Antibody Fv variants against a phage tail assembly chaperone

The target is the phage tail assembly chaperone protein (TAC) from the Terrabacteria group.

Target sequence: MGKMGVTLELDRPRTLRYGMNALVKIEELTGKPISKLDLENISMKDLRTIVYGGLFHEDKSLTPEVVGNLIDEYSSMETVAEKLGKAMELAFGGGKSKRPAVKKNKEENGALTDS

Starting Fv, numbered sequentially along each chain: VH: EVQLVESGAEVKKPGSSVKVSCKASGDTFSNSVISWVRQAPGQGLEWMGGIIPMLGTINYAQKFQGRVTITADESTSTAYMELSSLRSEDTAVYYCARGSLFPELLLKTSKNAYVWGQGTTVTVSS VL: QSALTQPASVSGSLGQSVTISCTGSSSDIGSLKYVSWYQQHPGKAPNLMIYDTTRYSGVSNRFSGSKSGNTASLTISGLQAEDEADYYCSSRASSSTWVFGGGTKLTVL

Co-folded model of the target and the binder:
């Protein structure tokens, strides 16, 4: 489950996947472990870096800037954000581990805001 | 905790426009999807359009293309929906709803739920 | 024309169970993505009950959701008078687009 990826249609079909090397690459470029990234308050720069990290396993010639250009030309950030969410769910969604998406306080408090 | 507060009820004449506001509490507005959904009396829910402020993405339902304008003001955490050329069949309750940009990633937490405004009644009468 | 098909009404007696179906209408939708179920009482905004197949926090365990192929189902067991409401399924075609079923009026007898 965590090693499966999601197809992202760019210049060619590419696999978005978040293994250990993706996580290391993201930490190197953002300066923080992926578990500390708050995807509800993430910058466009960090978002692009996360996408780049997920594509790196398949094509090491990519850069974050080239990824940005590929998204602009062949897709959209809306489509990519959807695919990114799915790829990270596949990689990290098997448990409530401290992966990048959700602060623990938000998880515990969110139930009361829906009634 | 996130809450959405919509502007008050409006009575409008045919041919005019209405602009409904939706103010969100909290500081995650830019990473949100803000959707507009209406419901005519006795009818079902009808999606009108949505905006993702961080991405600048705006999408409109085909039925409303050309008559609806959705905008957002990040400095006030407020979204707006303006419907022009009003007709009597536009009489409805207009809801805003806020959702996560990453619903799959947040699927297993109570924070991923859509939050709905209280609804704004717009009455179009001749 | 809703892309999601629900029965217009269902009914059940107090204490019984009912199931409300939601079927995608075309291959353009494919499998149901991000399916959610909402309950709406008269004069109120819809409330989320089920997202995908998971009960929303604070929702009674009498409500359950399932999904198979191009059909999602909401099952309400142990029917109570307050369950009488309109129920909508919804699906997202993308992050910023949303589609609703036509709604199902549940009558508790």

All structures and outcomes here are model predictions, and none has been checked by experiment.

Round 1 makes the heavy-chain replacement E104Q, which performs about as well as the starting design in silico. The glutamate lies against target G85, K86 and E89, whereas the glutamine touches only E89. The binder shifts, and heavy-chain S110 gains a hydrogen bond to target E40, perhaps offsetting the loss. The starting design remains the current lead.

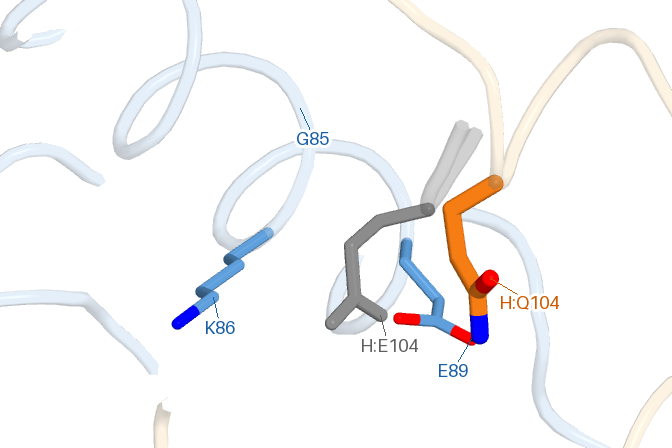
Heavy-chain E104Q, with the old side chain gray, the new one orange, and target G85, K86 and E89 blue. Here and below, any dashes link polar atoms that lie close in one sampled model; a bond that most other predictions lack is treated as absent in the text.

Round 2 tries heavy-chain Y114H and finishes level with the current lead. Neither ring makes lasting contact with the target. As the binder moves, light-chain R92 forms a salt bridge with target E82 and heavy-chain E104 leaves target G85. The replacement is not kept.

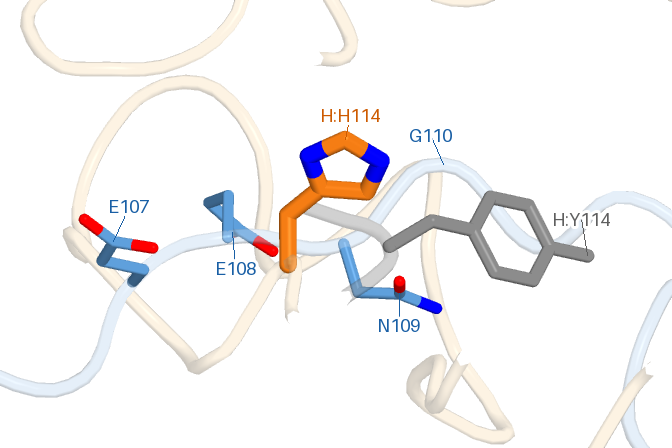
Heavy-chain Y114H with target E107, E108, N109 and G110.

In round 3, light-chain S94Y underperforms the current lead in silico and is dropped. The serine hydrogen-bonds to target E78. A tyrosine may be too bulky for that spot, but the variant cannot be placed reliably on the target, so its contacts are unknown.

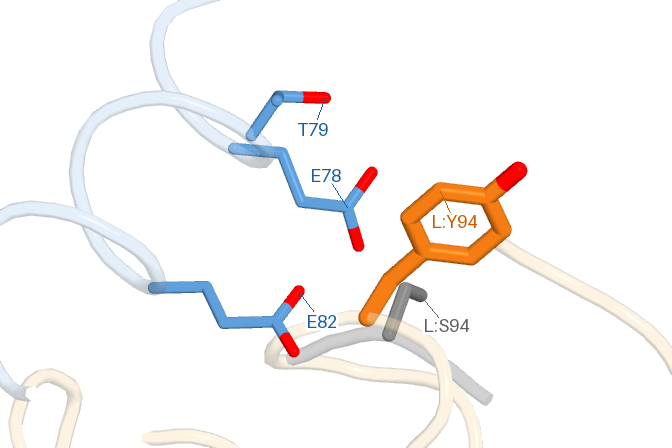
Light-chain S94Y with target E78, T79 and E82.

Round 4 combines heavy-chain R98K with light-chain Y56R/S94D, and the computed result is essentially unchanged. Heavy-chain position 98 loses its salt bridge to target E40, light-chain 94 its hydrogen bond to target E78, and light-chain 56 its glancing contact with target G110. The shifted binder may compensate through new salt bridges, from light-chain D52 to target K86 and from light-chain R92 to target E82. The current lead stays.

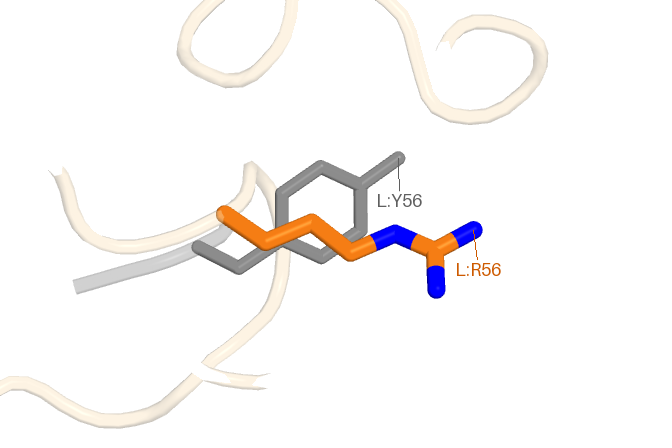
Light-chain Y56R, with the old binder overlaid on the new pose and no target residue near enough to draw.

Round 5, light-chain S96T, roughly ties the current lead and is set aside. The serine hydrogen-bonds to target E78 through both backbone and side chain. Threonine retains a hydroxyl and the side-chain bond, which may be enough.

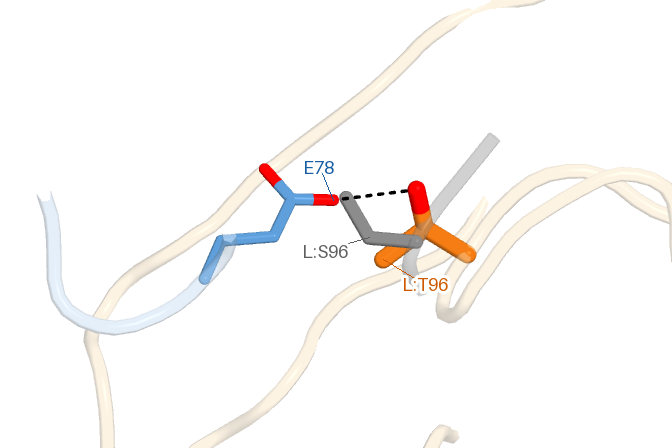
Light-chain S96T with target E78.

Round 6 introduces light-chain S95R, which outperforms the current lead in silico by a wide margin. The arginine preserves the backbone hydrogen bond and packing with target E78 and also reaches target E82. A long, positive side chain plausibly suits this acidic helix face, although no salt bridge from it is predicted, so the added coverage may matter more than the charge. The binder also resettles, with heavy-chain S100 hydrogen-bonding to target E40 and light-chain Y34 meeting target K86. This variant becomes the current lead.

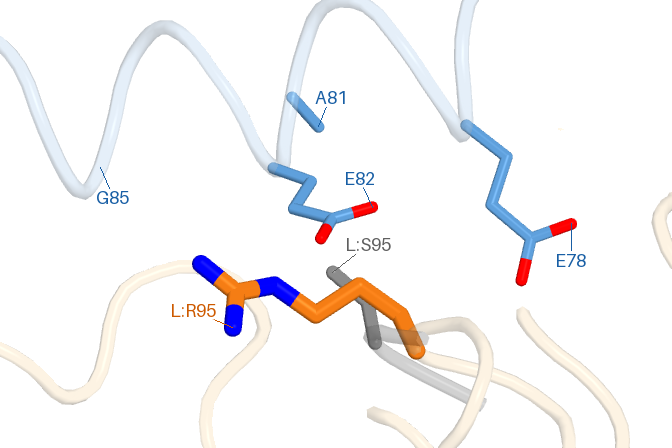
Light-chain S95R with target E78, A81, E82 and G85.

With heavy-chain E104D/L105N/L106K, round 7 underperforms heavily in silico. In the current lead, heavy-chain E104 rests on target G85 and E89, heavy-chain L105 on target M88 and P100, and heavy-chain L106 on target E40 and V102. The variant has no dependable predicted placement. Turning both leucines polar probably removes useful hydrophobic packing, but the three effects cannot be separated. None is kept.

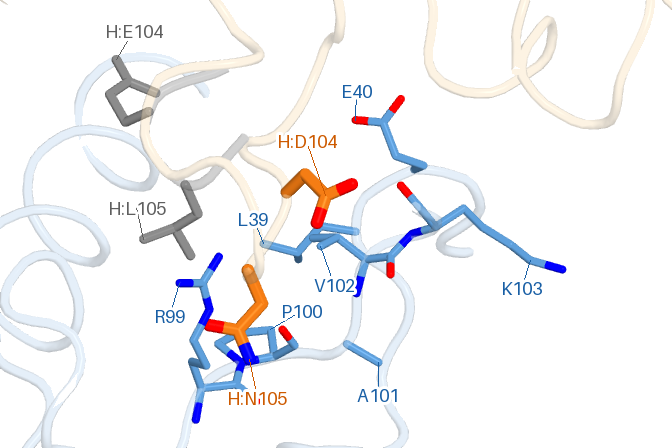
Heavy-chain L105N and E104D, overlaid on the earlier design's pose, with target L39, E40 and R99 through K103.

Round 8 tests heavy-chain V33A/L55F/T57S and comes out about even with the current lead, which is retained. The phenylalanine keeps the leucine's contacts with target M44, M77 and E78 and adds target L47 and A81. Heavy-chain positions 33 and 57 make little or no contact before or after. Elsewhere, heavy-chain L101 leaves target A81, and light-chain K33 and Y34 lose their polar links to target E82, so gains and losses may cancel.

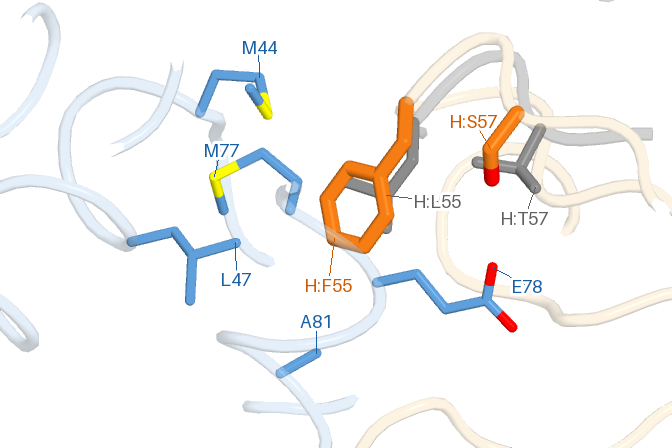
Heavy-chain L55F and T57S with target M44, L47, M77, E78 and A81.

Heavy-chain S100Y, in round 9, underperforms in silico and is discarded. The tyrosine still hydrogen-bonds to target E40 and now leans on it as well. However, heavy-chain R98 loses its salt bridge to that glutamate, heavy-chain T28 pulls away from it, and heavy-chain L55 leaves target M44. The larger ring seems to make its own contact at the expense of others.

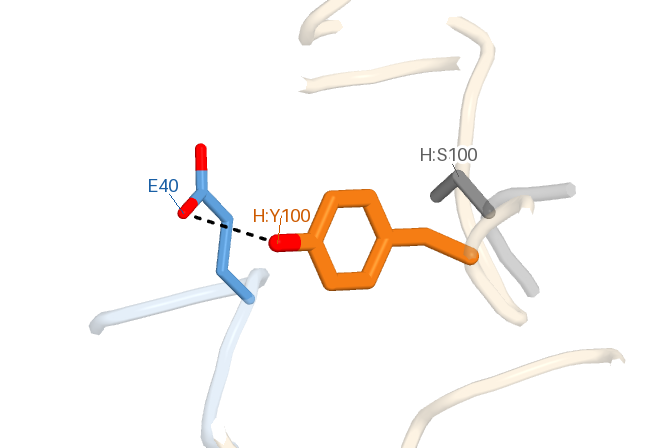
Heavy-chain S100Y with target E40.

Round 10 makes heavy-chain L55H, which greatly underperforms the current lead in silico. Where leucine spans target M44, M77 and E78, histidine touches only M77, and the shifted binder loses the bond from heavy-chain S100 to target E40. A polar ring is probably a poor partner for this methionine-lined patch. The replacement is dropped.

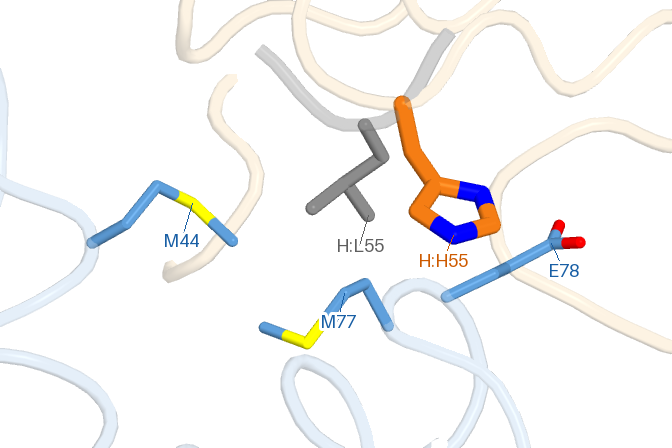
Heavy-chain L55H with target M44, M77 and E78.

Round 11 brings heavy-chain N31R/L101F/T109R and underperforms sharply in silico. Beforehand, heavy-chain N31 sits against target E40 and N41, heavy-chain L101 meets target A81, and heavy-chain T109 grazes target E108. Every replacement is larger, so crowding is possible, but the modelled complex is too uncertain to identify a cause. The current lead is unchanged.

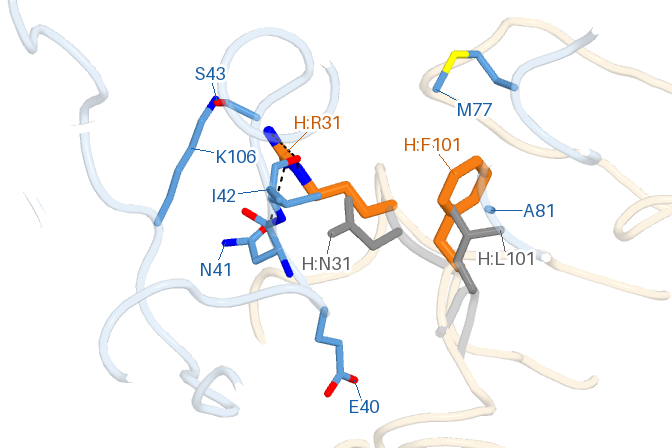
Heavy-chain N31R and L101F with target E40, N41, I42, S43, M77, A81 and K106.

In round 12, heavy-chain L55F alone outperforms the current lead in silico and takes its place. The ring adds target L47 and A81 to the leucine's contacts, and neighboring heavy-chain M54 gains target S43. Given the histidine result, the patch appears to favor a broad nonpolar surface over just any ring. The same replacement brings no net gain in round 8, suggesting that heavy-chain V33A, T57S or the pair offsets it there.

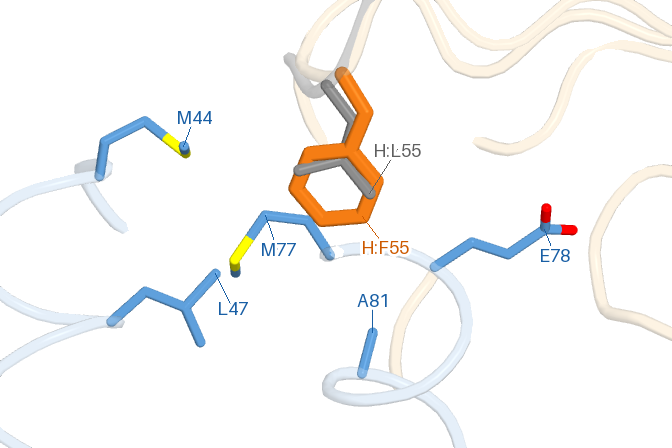
Heavy-chain L55F with target M44, L47, M77, E78 and A81.

Round 13 joins heavy-chain I52V/S100G to light-chain S57G, and the variant underperforms in silico by a large margin. The shorter valine no longer reaches target E78, and glycine at heavy-chain 100 lacks the hydroxyl that bonded to target E40. Light-chain position 57 has no stable contact either way. The lost contacts, or looser loops from the glycines, could be responsible. All three replacements are dropped.

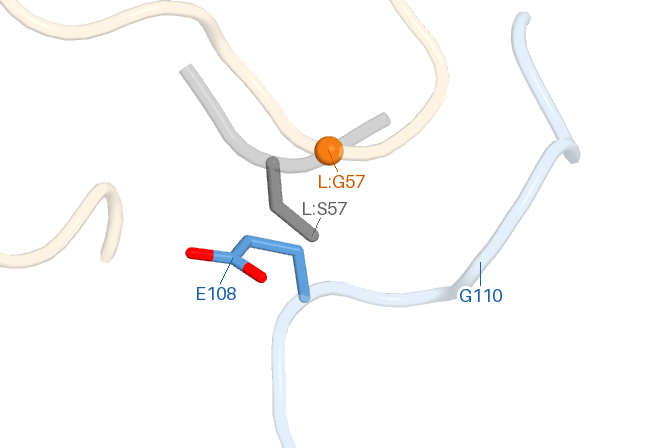
Light-chain S57G, with the old binder overlaid on the new pose, near target E108 and G110.

Round 14, light-chain Y56W, underperforms the current lead in silico and is not kept. Neither residue holds a contact with the target, so local chemistry does not explain the result. The effect may be indirect, since the binder moves and loses hydrogen bonds from heavy-chain D27 to target N41 and from light-chain Y34 to target E82.

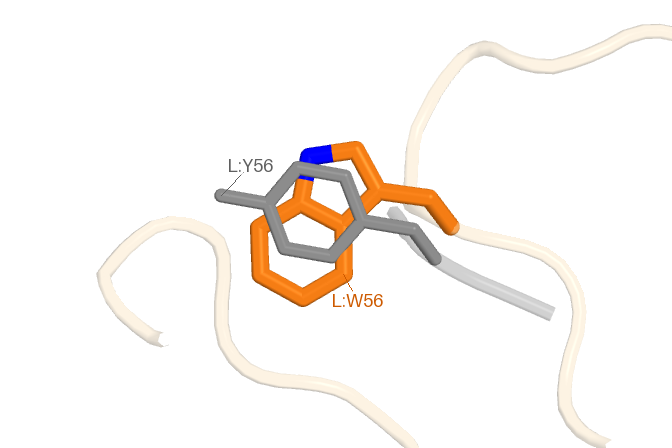
Light-chain Y56W, with the old binder overlaid on the new pose and no target residue within drawing range.

Heavy-chain S110N makes no appreciable computed difference in round 15. The serine has no persistent target partner, and the asparagine only brushes target E40, consistent with a peripheral position. The current lead stands.

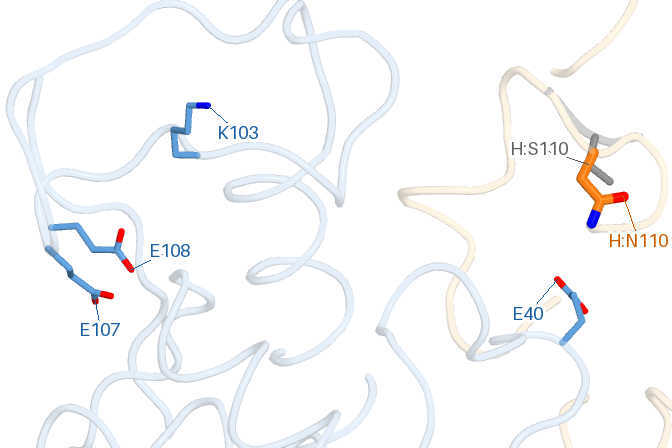
Heavy-chain S110N with target E40, K103, E107 and E108.

Round 16 pairs heavy-chain T57S/L107V with light-chain R95Y and outperforms the current lead in silico. The tyrosine lies across target E78, A81 and E82, and the position's backbone hydrogen bond moves from E78 to E82. Heavy-chain S57 hydrogen-bonds to target E78, which the threonine only skimmed, while heavy-chain 107 makes no lasting contact in either form. In the adjusted complex, heavy-chain N59 also bonds to target E78, though light-chain K33 loses its salt bridge to target E82. No single replacement can take the credit, and all three are carried forward.

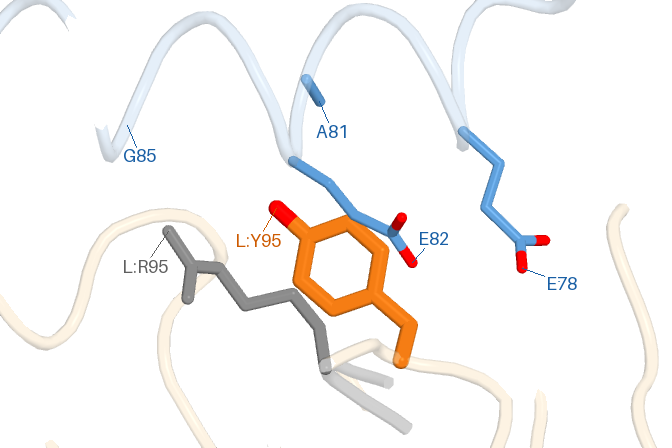
Light-chain R95Y with target E78, A81, E82 and G85.

The round 16 variant is the best overall. It carries heavy-chain L55F/T57S/L107V and light-chain S95Y, far outperforms the starting design in silico, and has a confidently predicted interface.

Final Fv: VH: EVQLVESGAEVKKPGSSVKVSCKASGDTFSNSVISWVRQAPGQGLEWMGGIIPMFGSINYAQKFQGRVTITADESTSTAYMELSSLRSEDTAVYYCARGSLFPELLVKTSKNAYVWGQGTTVTVSS VL: QSALTQPASVSGSLGQSVTISCTGSSSDIGSLKYVSWYQQHPGKAPNLMIYDTTRYSGVSNRFSGSKSGNTASLTISGLQAEDEADYYCSSRASYSTWVFGGGTKLTVL

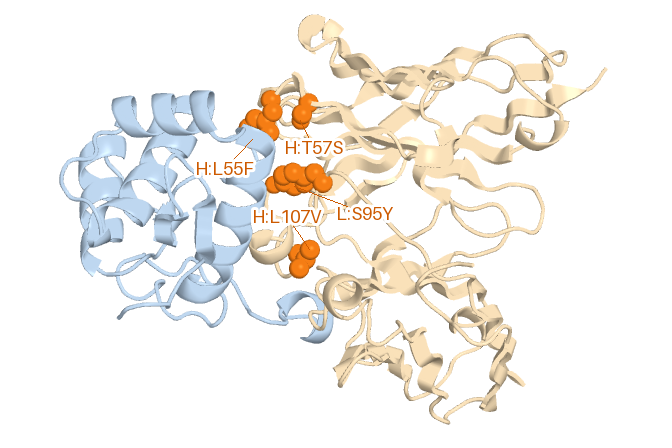
The whole final complex, with the target pale blue, the binder pale orange and side chains that differ from the start as orange spheres.

The predictions favor large nonpolar side chains against the target's hydrophobic surface. Heavy-chain F55 covers target M44, L47, M77 and A81, with heavy-chain M54 alongside. Heavy-chain F102, L105 and L106 together extend that coverage over target L39, L84 and M88. At light-chain 95, the favored designs have a side chain large enough to span target E78 and E82. Arginine helps on its own, and tyrosine's presence in the best design suggests that a positive charge is not required.

Around this core, the predictions favor compact hydrogen-bonding partners for the target's glutamates: heavy-chain S57 and N59 for target E78, and heavy-chain S100 for target E40, which also pairs with heavy-chain R98. They disfavor histidine at heavy-chain 55, tyrosine at heavy-chain 100 or light-chain 94, and tryptophan at light-chain 56. On the weaker evidence of combined replacements, they also argue against making heavy-chain L105 and L106 polar, trimming heavy-chain I52 and S100, or enlarging heavy-chain N31, L101 and T109 together.